Side-chain replacements in a minibinder against a bacterial DEAD/DEAH box helicase

The target was a bacterial DEAD/DEAH box helicase, possibly a single domain of it. The site was a mostly helical surface with exposed leucines and a tyrosine among polar and acidic side chains. Every structure and binding outcome described here was predicted by computation, not measured.

Target sequence: MPPMSELPIHAALPELLSALSRHNNVVLQAPPGAGKTTVVPLALLDSDWLGERKIIMLEPRRLAARSAAARMAELLGEPVGETVGYQIRAERKSSKHTRILVVTEGILTRLLQSDPELASTALVIFDEFHERSLQGDLSLALCLQSQDYLRDDLKLLVMSATLETEAVAGLLGDAPVVTSEGRSFPVHIHYLPHQQVPDDQRQLPALMARKIVEMMDSESGSLLAFLPGVGEIKRLEELLRATLISRDDIDIAPLYGDLSKQQQDAAIAPSPAGRRKIVLATKLDQAIDSSGIRTLRLRRRRKKPQPSS

Starting binder sequence: MDEELEKAMEEIAKAKDFKDLLKKLKKFKKELMKEIEKLKGLSPEERKEVREEIKEEWQKVINKVVERFLQ

Structure prediction before any mutation:
């Protein structure tokens, strides 16, 4: 099933492609879950203004950059580092064949220091610009000046989820604003009765294991569970592996900062066809920015355990 | 290079915040474009040399911004 054709961003693609063909600076406003982070860079690979040059895309977080690159590469049927690569502090997967390089903001400023004209770059995409940061703002300002002085063919695309996109367009010199009116997927929030929530947090993993198994049996898709700490994740992982030993279609993937790169990559990577995944995480923003596109069923069916801790 | 351009570059190092930095970068742009305009009529070889000078001056500005704001 080609899920890319079902994402809300597809309705905005013709207007976005037209805007980028006629303007160097464009703003895309699209709500979360519209698919902009993965769909937009891939759709731009066939643009005639790209030539032999590359697309650089900024993500605000290292895990978001790795996850976006992994998702785009998977959609192309390639390993990361071929057409789509990433570079973050202390880690790089790219090659001479890379056409989309996903970076964190510090990497872009270093590229500008060594190559003020970004000679091999046709487009810089500033993703998640609504999160605003000093380094992201500085990078945009520097790219605008490089565009003025050295690269009148350099394109800049700012992608944001918020309605403040008109102010951003003003910074970019009356850049056109393309809006995606994404379809919101229903979110159903269910709370456990207060009496069912244990006072002793040591009992939390056993409760969660039972609820997770119940949900995997009654619902389809993958599941994301949040826990307060690494100890709880390890205990829950043990319980789930024991309980689900007969289910070879379900992968269990913990996600926290002390894991090896291979273990983090396994949690972030999309599940192969026919498989489901249970991700066990401590922080939402370390895991979600890249993985929330295809498997949002956890958000519709399960309240985060202990949402107000 | 021109005294006004050097003054604009020094002001970038003194920028107080991002809004002030944008203002000072705009002034640097204005002064740099004035210097470029004075060089109209240059040969292709001269234009290449001027472009390299612009790249070098812009690189100096980028380094000052990184040192000031991203250390």
């Amino acid at each position: 099933m080609p899920p890319m054709s079902e994402l809300p961003i597809h309705a905005a693609l013709p207007e976005l492609l037209s805007a980028l063909s006629r303007h160097n600076n464009v703003v895309l406003q699209a709500p979360p879950g519209a698919g902009k982070t993965t769909v937009v860079p891939l759709a731009l690979l066939d643009s005639d203004w790209l030539g032999e040059r590359k697309i650089i895309m900024l993500e605000p977080r290292r895990l978001a950059a790795r996850s976006a690159a992994a998702r785009m590469a998977e959609l192309l049927g390639e390993p990361v580092g071929e057409t789509v690569g990433y570079q973050i502090r202390a880690e790089r997967k790219s090659s001479k064949h890379t056409r989309i390089l996903v970076v964190t903001e510090g990497i872009l400023t270093r590229l500008l220091q060594s190559d003020p004209e970004l000679a091999s770059t046709a487009l810089v995409i500033f993703d998640e610009f609504h999160e605003r940061s000093l380094q992201g703002d500085l990078s945009l300002a520097l790219c605008l000046q490089s565009q003025d002085y050295l690269r009148d063919d350099l394109k800049l695309l700012v992608m944001s989820a918020t309605l403040e996109t008109e102010a951003v367009a003003g910074l970019l010199g009356d850049a056109p604003v393309v809006t995606s009116e994404g379809r919101s997927f229903p979110v159903h929030i269910h709370y456990l009765p207060h009496q069912q929530v244990p006072d002793d947090q040591r009992q939390l993993p056993a409760l969660m294991a039972r609820k997770i198994v119940e949900m995997m049996d009654s619902e389809s898709g993958s599941l994301l569970a949040f826990l307060p700490g690494v100890g709880e994740i390890k205990r829950l992982e043990e319980l789930l592996r024991a309980t689900l030993i007969s289910r070879d279609d379900i992968d269990i993937a913990p996600l926290y900062g002390d894991l090896s790169k291979q273990q983090q990559d396994a949690a972030i990577a999309p599940s192969p066809a026919g498989r489901r995944k249970i991700v066990l995480a401590t922080k939402l923003d370390q895991a979600i920015d890249s993985s929330g596109i295809r498997t949002l069923r956890l958000r519709r069916r399960r309240k985060k355990p202990q949402p107000s801790s | 290079m021109d005294e006004e351009l050097e003054k604009a570059m020094e002001e970038i190092a003194k920028a107080k915040d991002f809004k002030d930095l944008l203002k000072k970068l705009k002034k640097f742009k204005k002064e740099l474009m004035k210097e470029i305009e004075k060089l109209k009529g240059l040969s292709p070889e001269e234009r290449k040399e001027v472009r390299e000078e612009i790249k070098e001056e812009w690189q100096k500005v980028i380094n000052k911004v990184v040192e000031r704001f991203l250390q």

The 71-residue binder met the site with its second and third helices. Below, residues numbered above 100 belong to the target and all others to the binder. Each variant was made from, and compared with, the best design so far, called the baseline.

Leu22Met/Lys23Arg changed neighbours in helix 2. Leu22 grazed target Ala141 and Leu171, while Lys23 had no lasting contact. Predicted binding moved upward, and both replacements entered the baseline. Met22 settled against Ala141, Arg23 stayed off the target, and binder Phe18 gained contact with Leu134. Flexible methionine may have fitted better beside the small alanine, but neither replacement was tried alone.

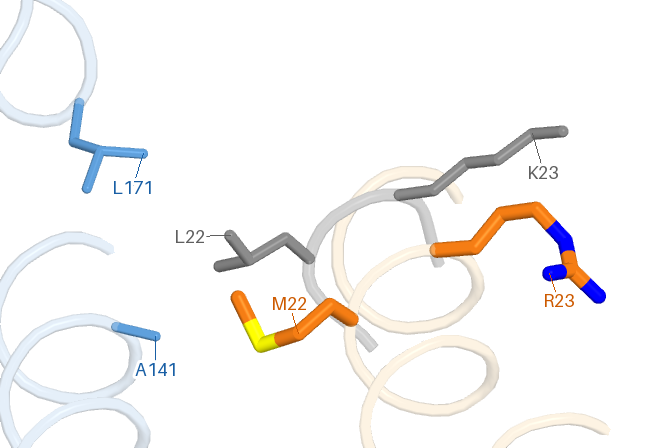
Leu22Met/Lys23Arg near target Ala141 and Leu171, with old side chains in gray, new ones in orange and target residues in blue. Here and below, any dashes link polar atoms that lie close in one sampled model; only those that persist from model to model count as bonds in the text.

Lys29Ala/Leu32Tyr altered two helix 2 residues that lay against target Tyr149. Lys29 also made a backbone hydrogen bond to that tyrosine and a salt bridge with Asp148. Predicted binding after these replacements was greatly reduced, and the baseline stood. The variant could not be placed reliably on the target. Losing the charge pair or crowding Tyr149 with another ring could each have been responsible.

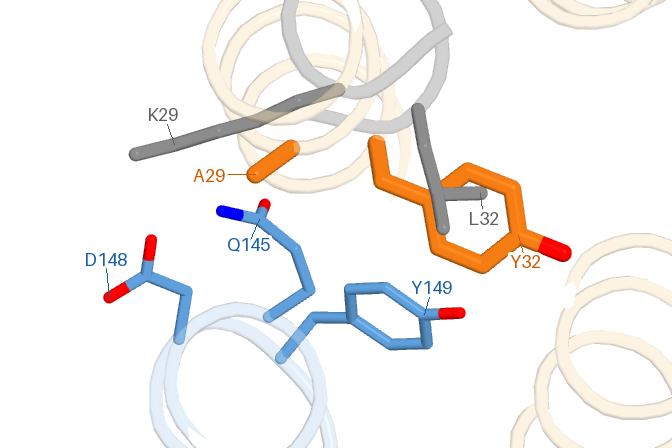
Lys29Ala/Leu32Tyr with target Gln145, Asp148 and Tyr149.

Gln59Val replaced a helix 3 glutamine that hydrogen-bonded to the backbone of target Gln113 and rested on Pro116. With this replacement, modelled binding went down sharply, and it was dropped. No dependable bound arrangement emerged. Valine's short, nonpolar side chain cannot make that hydrogen bond, which suggested that the glutamine helped to position the helix.

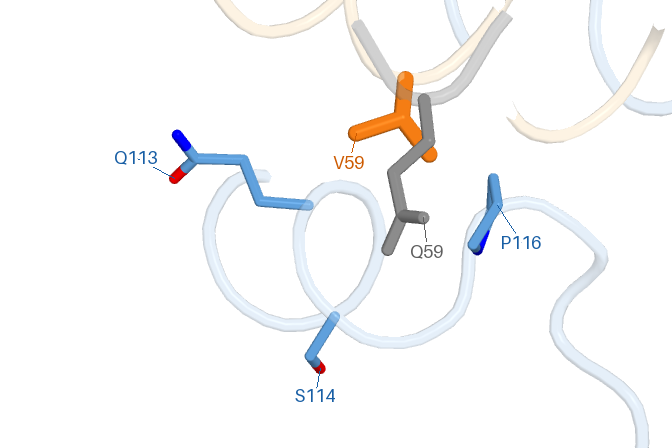
Gln59Val with target Gln113, Ser114 and Pro116.

Leu39Ala shortened a helix 2 side chain that had no persistent contact with the target. The direction of predicted binding was upward, and this variant became the baseline. Ala39 did not engage the target either, so the contacts did not explain the gain.

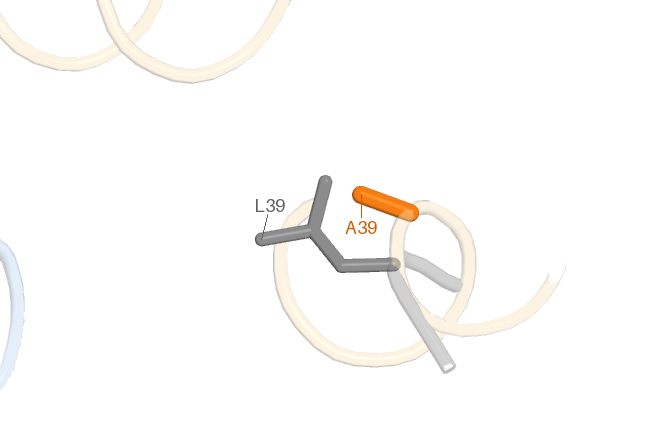
Leu39Ala, with no target residue near enough to draw.

Lys26Pro/Leu32Ile fell in helix 2, where Lys26 brushed target Gln145 and Leu32 leaned on Tyr149. Expected binding afterwards was essentially unchanged, and the baseline was kept. Ile32 still met Tyr149, while Pro26 made no regular contact. Binder Leu21 lost its contact with Leu138, Leu25 its backbone hydrogen bond to Gln145, and Trp58 its packing against Ser146. Isoleucine seemed an adequate hydrophobic substitute, and proline was apparently tolerated despite its tendency to disturb helices.

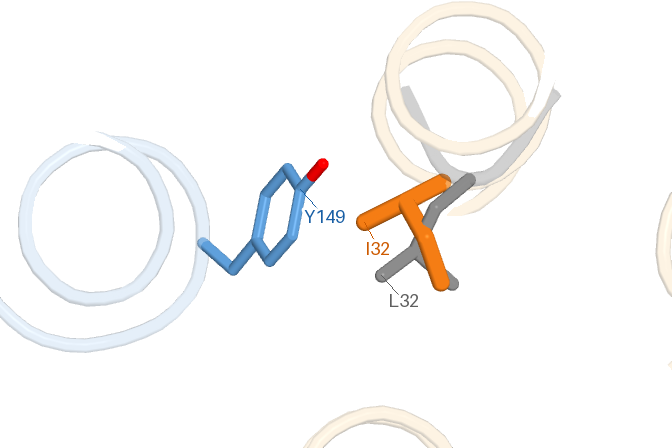
Leu32Ile with target Tyr149.

Val61Thr introduced a hydroxyl at a helix 3 position with no stable target contact. When it was made, predicted binding went down, so valine stayed. Thr61 was likewise off the interface, leaving no explanation in the contacts. The added polarity may have unsettled the binder's own packing.

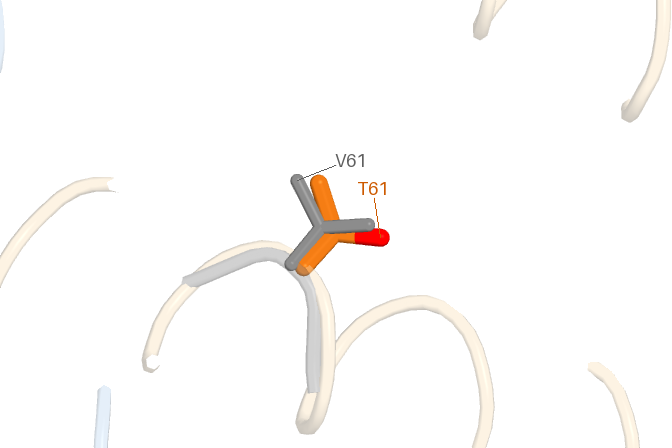
Val61Thr, with no target residue close enough to show.

Lys55Arg/Val65Tyr changed helix 3. Lys55 formed a salt bridge with target Glu117 and lay along Pro116 and Leu150, while Val65 touched Leu138. Computed binding moved steeply downward, and neither replacement was kept. Arg55 preserved the salt bridge, and Tyr65 reached Thr109, Leu138 and Leu142. Contacts shifted along helix 2, where Phe18 left Leu134 and Leu138 for Leu171. The bulky tyrosine may have displaced its neighbours even as it touched more of the target, although a cost from arginine could not be excluded.

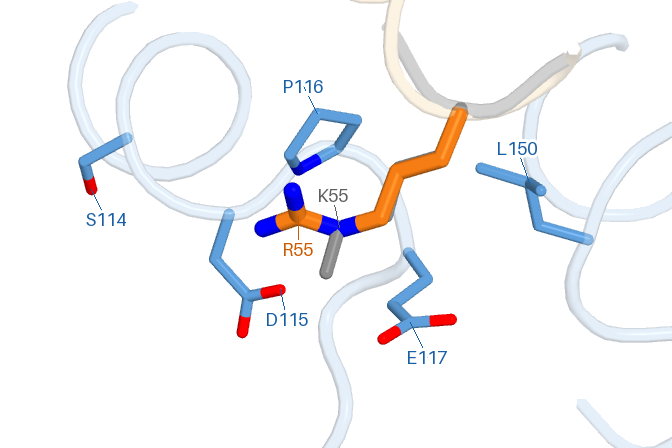
Lys55Arg with target Ser114, Asp115, Pro116, Glu117 and Leu150.

Lys29Gly/Ile36Gln replaced two helix 2 residues that contacted target Tyr149, the lysine also pairing with Asp148. Predicted binding after this change was much reduced, and the baseline remained. Gly29 made a backbone hydrogen bond to Tyr149, but the salt bridge was gone and Gln36 only skimmed the tyrosine. The missing charge, thinner hydrophobic cover and glycine's flexibility were all plausible causes.

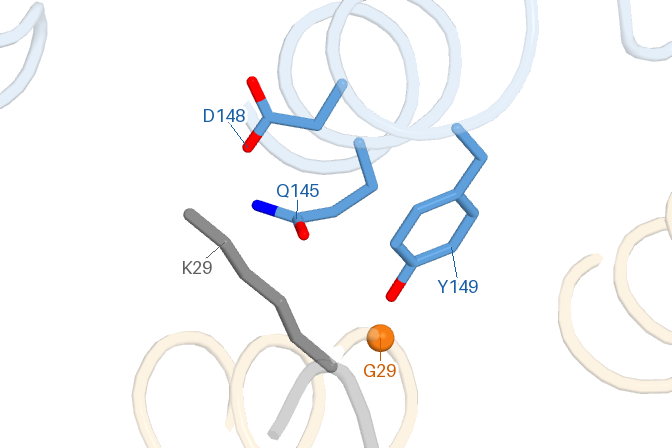
Lys29Gly with target Gln145, Asp148 and Tyr149.

Lys26Pro/Leu32Ile/Phe69Leu combined the earlier pair, at positions beside target Gln145 and Tyr149, with a replacement in helix 3, where Phe69 sat against Leu138. With all three made, predicted binding went up, and all joined the baseline. Leu69 only lightly touched Leu134, and Ile32 stayed on Tyr149. Binder Phe18 gained packing against Ala141, Leu25 against Gln145, and Lys29 against Asp148, while the losses seen with the pair recurred. Since the pair alone had been neutral on the same baseline, Phe69Leu appeared to make the difference in this combination, perhaps because a smaller side chain let helix 2 settle closer.

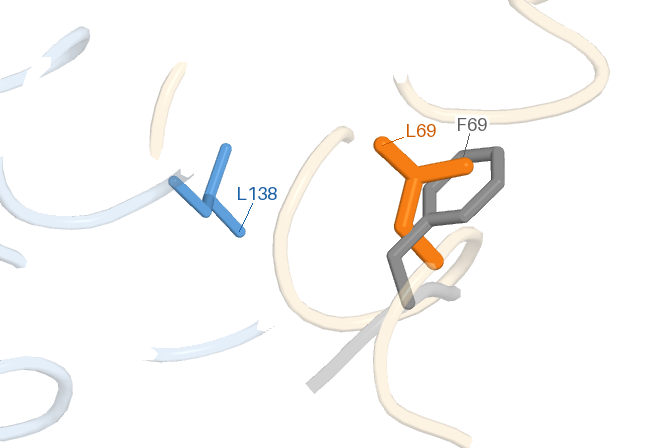
Phe69Leu with target Leu138.

Met22Ile/Met33Arg/Ile62Leu involved both contacting helices. Met22 by now only grazed target Ala141, Met33 lay on Tyr149, and Ile62 nestled among Leu112, Gln113, Pro116 and Leu142. Predicted binding headed far downward, and the variant was set aside. Its position on the target was too uncertain to assign contacts. A new charge beside Tyr149 or altered branching at position 22 or 62 might have spoiled the fit, but these effects were not separated.

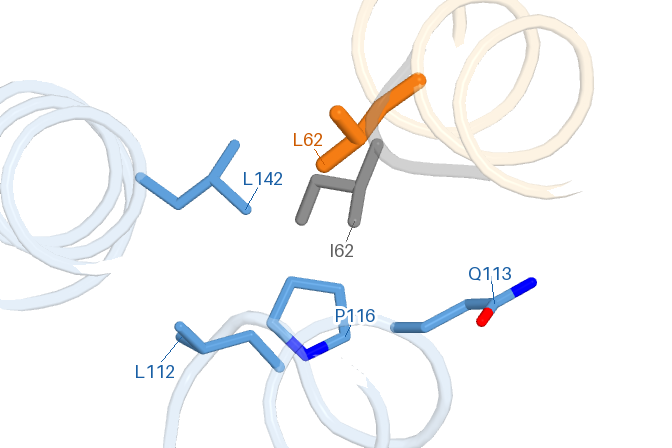
Ile62Leu with target Leu112, Gln113, Pro116 and Leu142.

Lys19Glu reversed the charge of a helix 2 residue that had no sustained target contact. Modelled binding after the replacement was about the same, and the baseline kept its lysine. Glu19 also stayed clear of the target, which was probably why the charge mattered little.

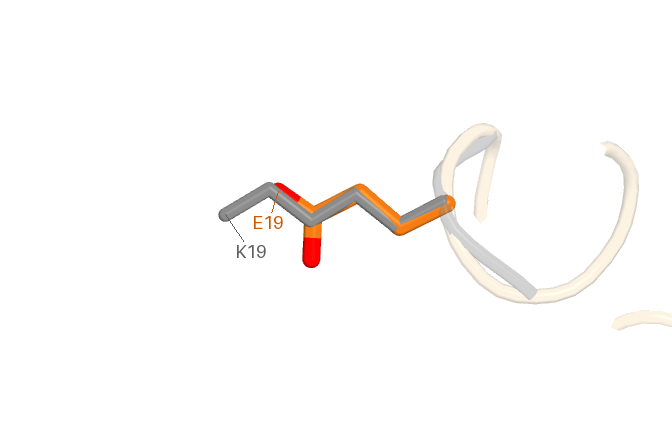
Lys19Glu, with no target residue within drawing distance.

Phe28Asn/Lys55Ser/Gln59Met replaced the helix 2 ring that met target Tyr149, the helix 3 lysine paired with Glu117, and the glutamine bonded to the Gln113 backbone. Once these were made, expected binding dropped a long way, and none was carried forward. No trustworthy complex was obtained. Each replacement removed the chemistry behind an existing contact, so none could be singled out, though methionine, like valine before it, lacked glutamine's hydrogen-bonding amide.

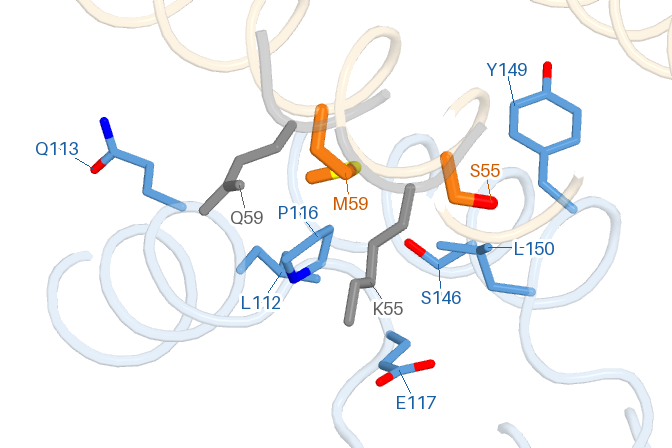
Lys55Ser/Gln59Met, with the variant overlaid on the earlier design's pose, beside target Leu112, Gln113, Pro116, Glu117, Ser146, Tyr149 and Leu150.

Lys19Glu/Val65Ile repeated the charge reversal away from the interface and enlarged the helix 3 valine that touched target Leu138. Predicted binding showed no real movement either way, and the baseline stood. Glu19 remained free of the target, and Ile65 kept the Leu138 contact. Position 65 seemed to have room for one more aliphatic carbon without benefiting from it.

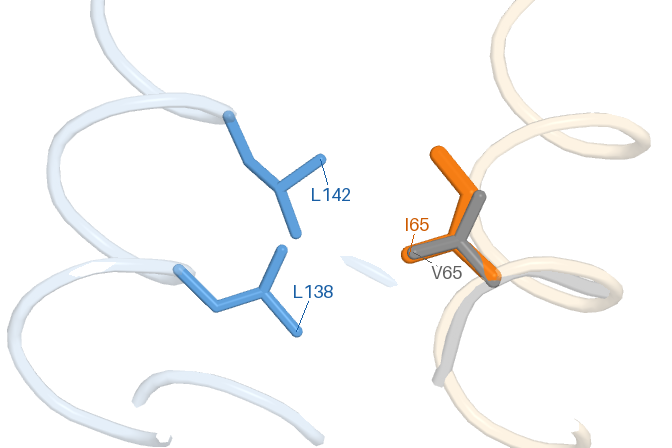
Val65Ile with target Leu138 and Leu142.

Lys29Arg/Ile36Leu/Val66Gln changed the lysine against target Asp148 and Tyr149, the isoleucine on Tyr149, and a helix 3 valine touching Thr109 and Gln113. Predicted binding afterwards was severely reduced, and the variant was not adopted. It had no well-defined placement on the target. The first two replacements conserved charge and hydrophobicity, making the longer, polar Gln66 a suspect, but changes of shape at the other positions could also have mattered.

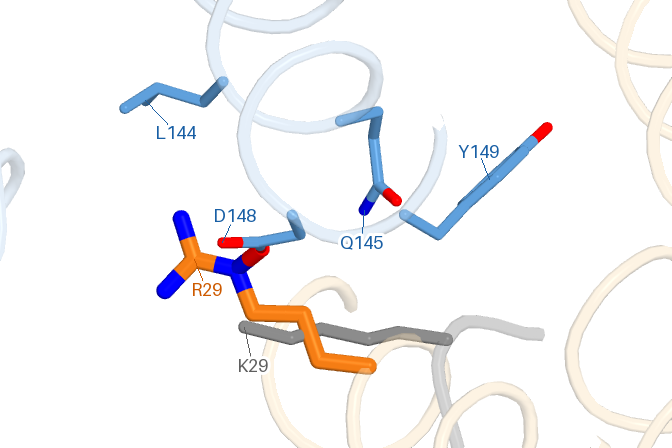
Lys29Arg with target Leu144, Gln145, Asp148 and Tyr149.

The best design overall carried Leu22Met/Lys23Arg/Lys26Pro/Leu32Ile/Leu39Ala/Phe69Leu. It was predicted to bind far better than the start, with a confidently modelled interface.

Final binder sequence: MDEELEKAMEEIAKAKDFKDLMRKLPKFKKEIMKEIEKAKGLSPEERKEVREEIKEEWQKVINKVVERLLQ

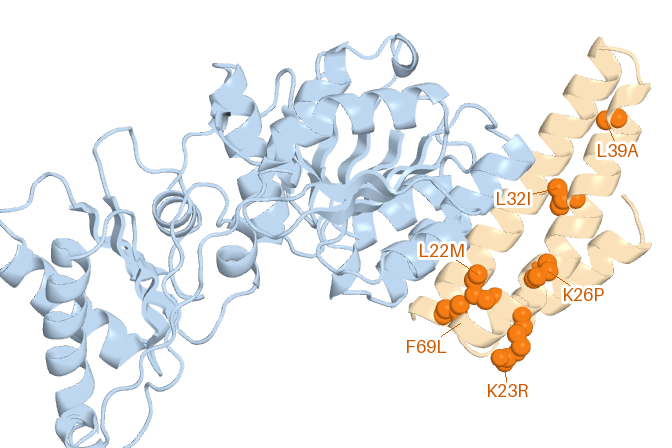
The whole final complex, with the target in pale blue, the binder in pale orange and side chains that differ from the start as orange spheres.

On helix 2, the predictions favored hydrophobic Phe28, Ile32, Met33 and Ile36 around target Tyr149, with Lys29 paired to Asp148 and Phe18 covering Leu134, Leu138 and Ala141. On helix 3, they favored a design with aromatic Trp58 against Leu142 and Tyr149 and hydrogen-bonded to Ser146, followed by aliphatic Ile62, Val65, Val66 and Leu70 along the leucine-rich surface. Positive Arg51 and Lys55 met Glu117, while the amides of Gln59 and Asn63 bonded to Gln113. Several of these, including Phe18 and Trp58, were never replaced, so their roles rested on modelled contacts alone.

The predictions also preferred leucine to phenylalanine at position 69, in the combination tried, and alanine to leucine at the noncontacting position 39. They argued against valine at 59 and threonine at 61. Less certainly, because the replacements came in groups, they disfavored giving up Lys29, putting polar side chains in place of the hydrophobic ones around Tyr149 or at 66, reshaping Ile62, and placing a large ring at 65.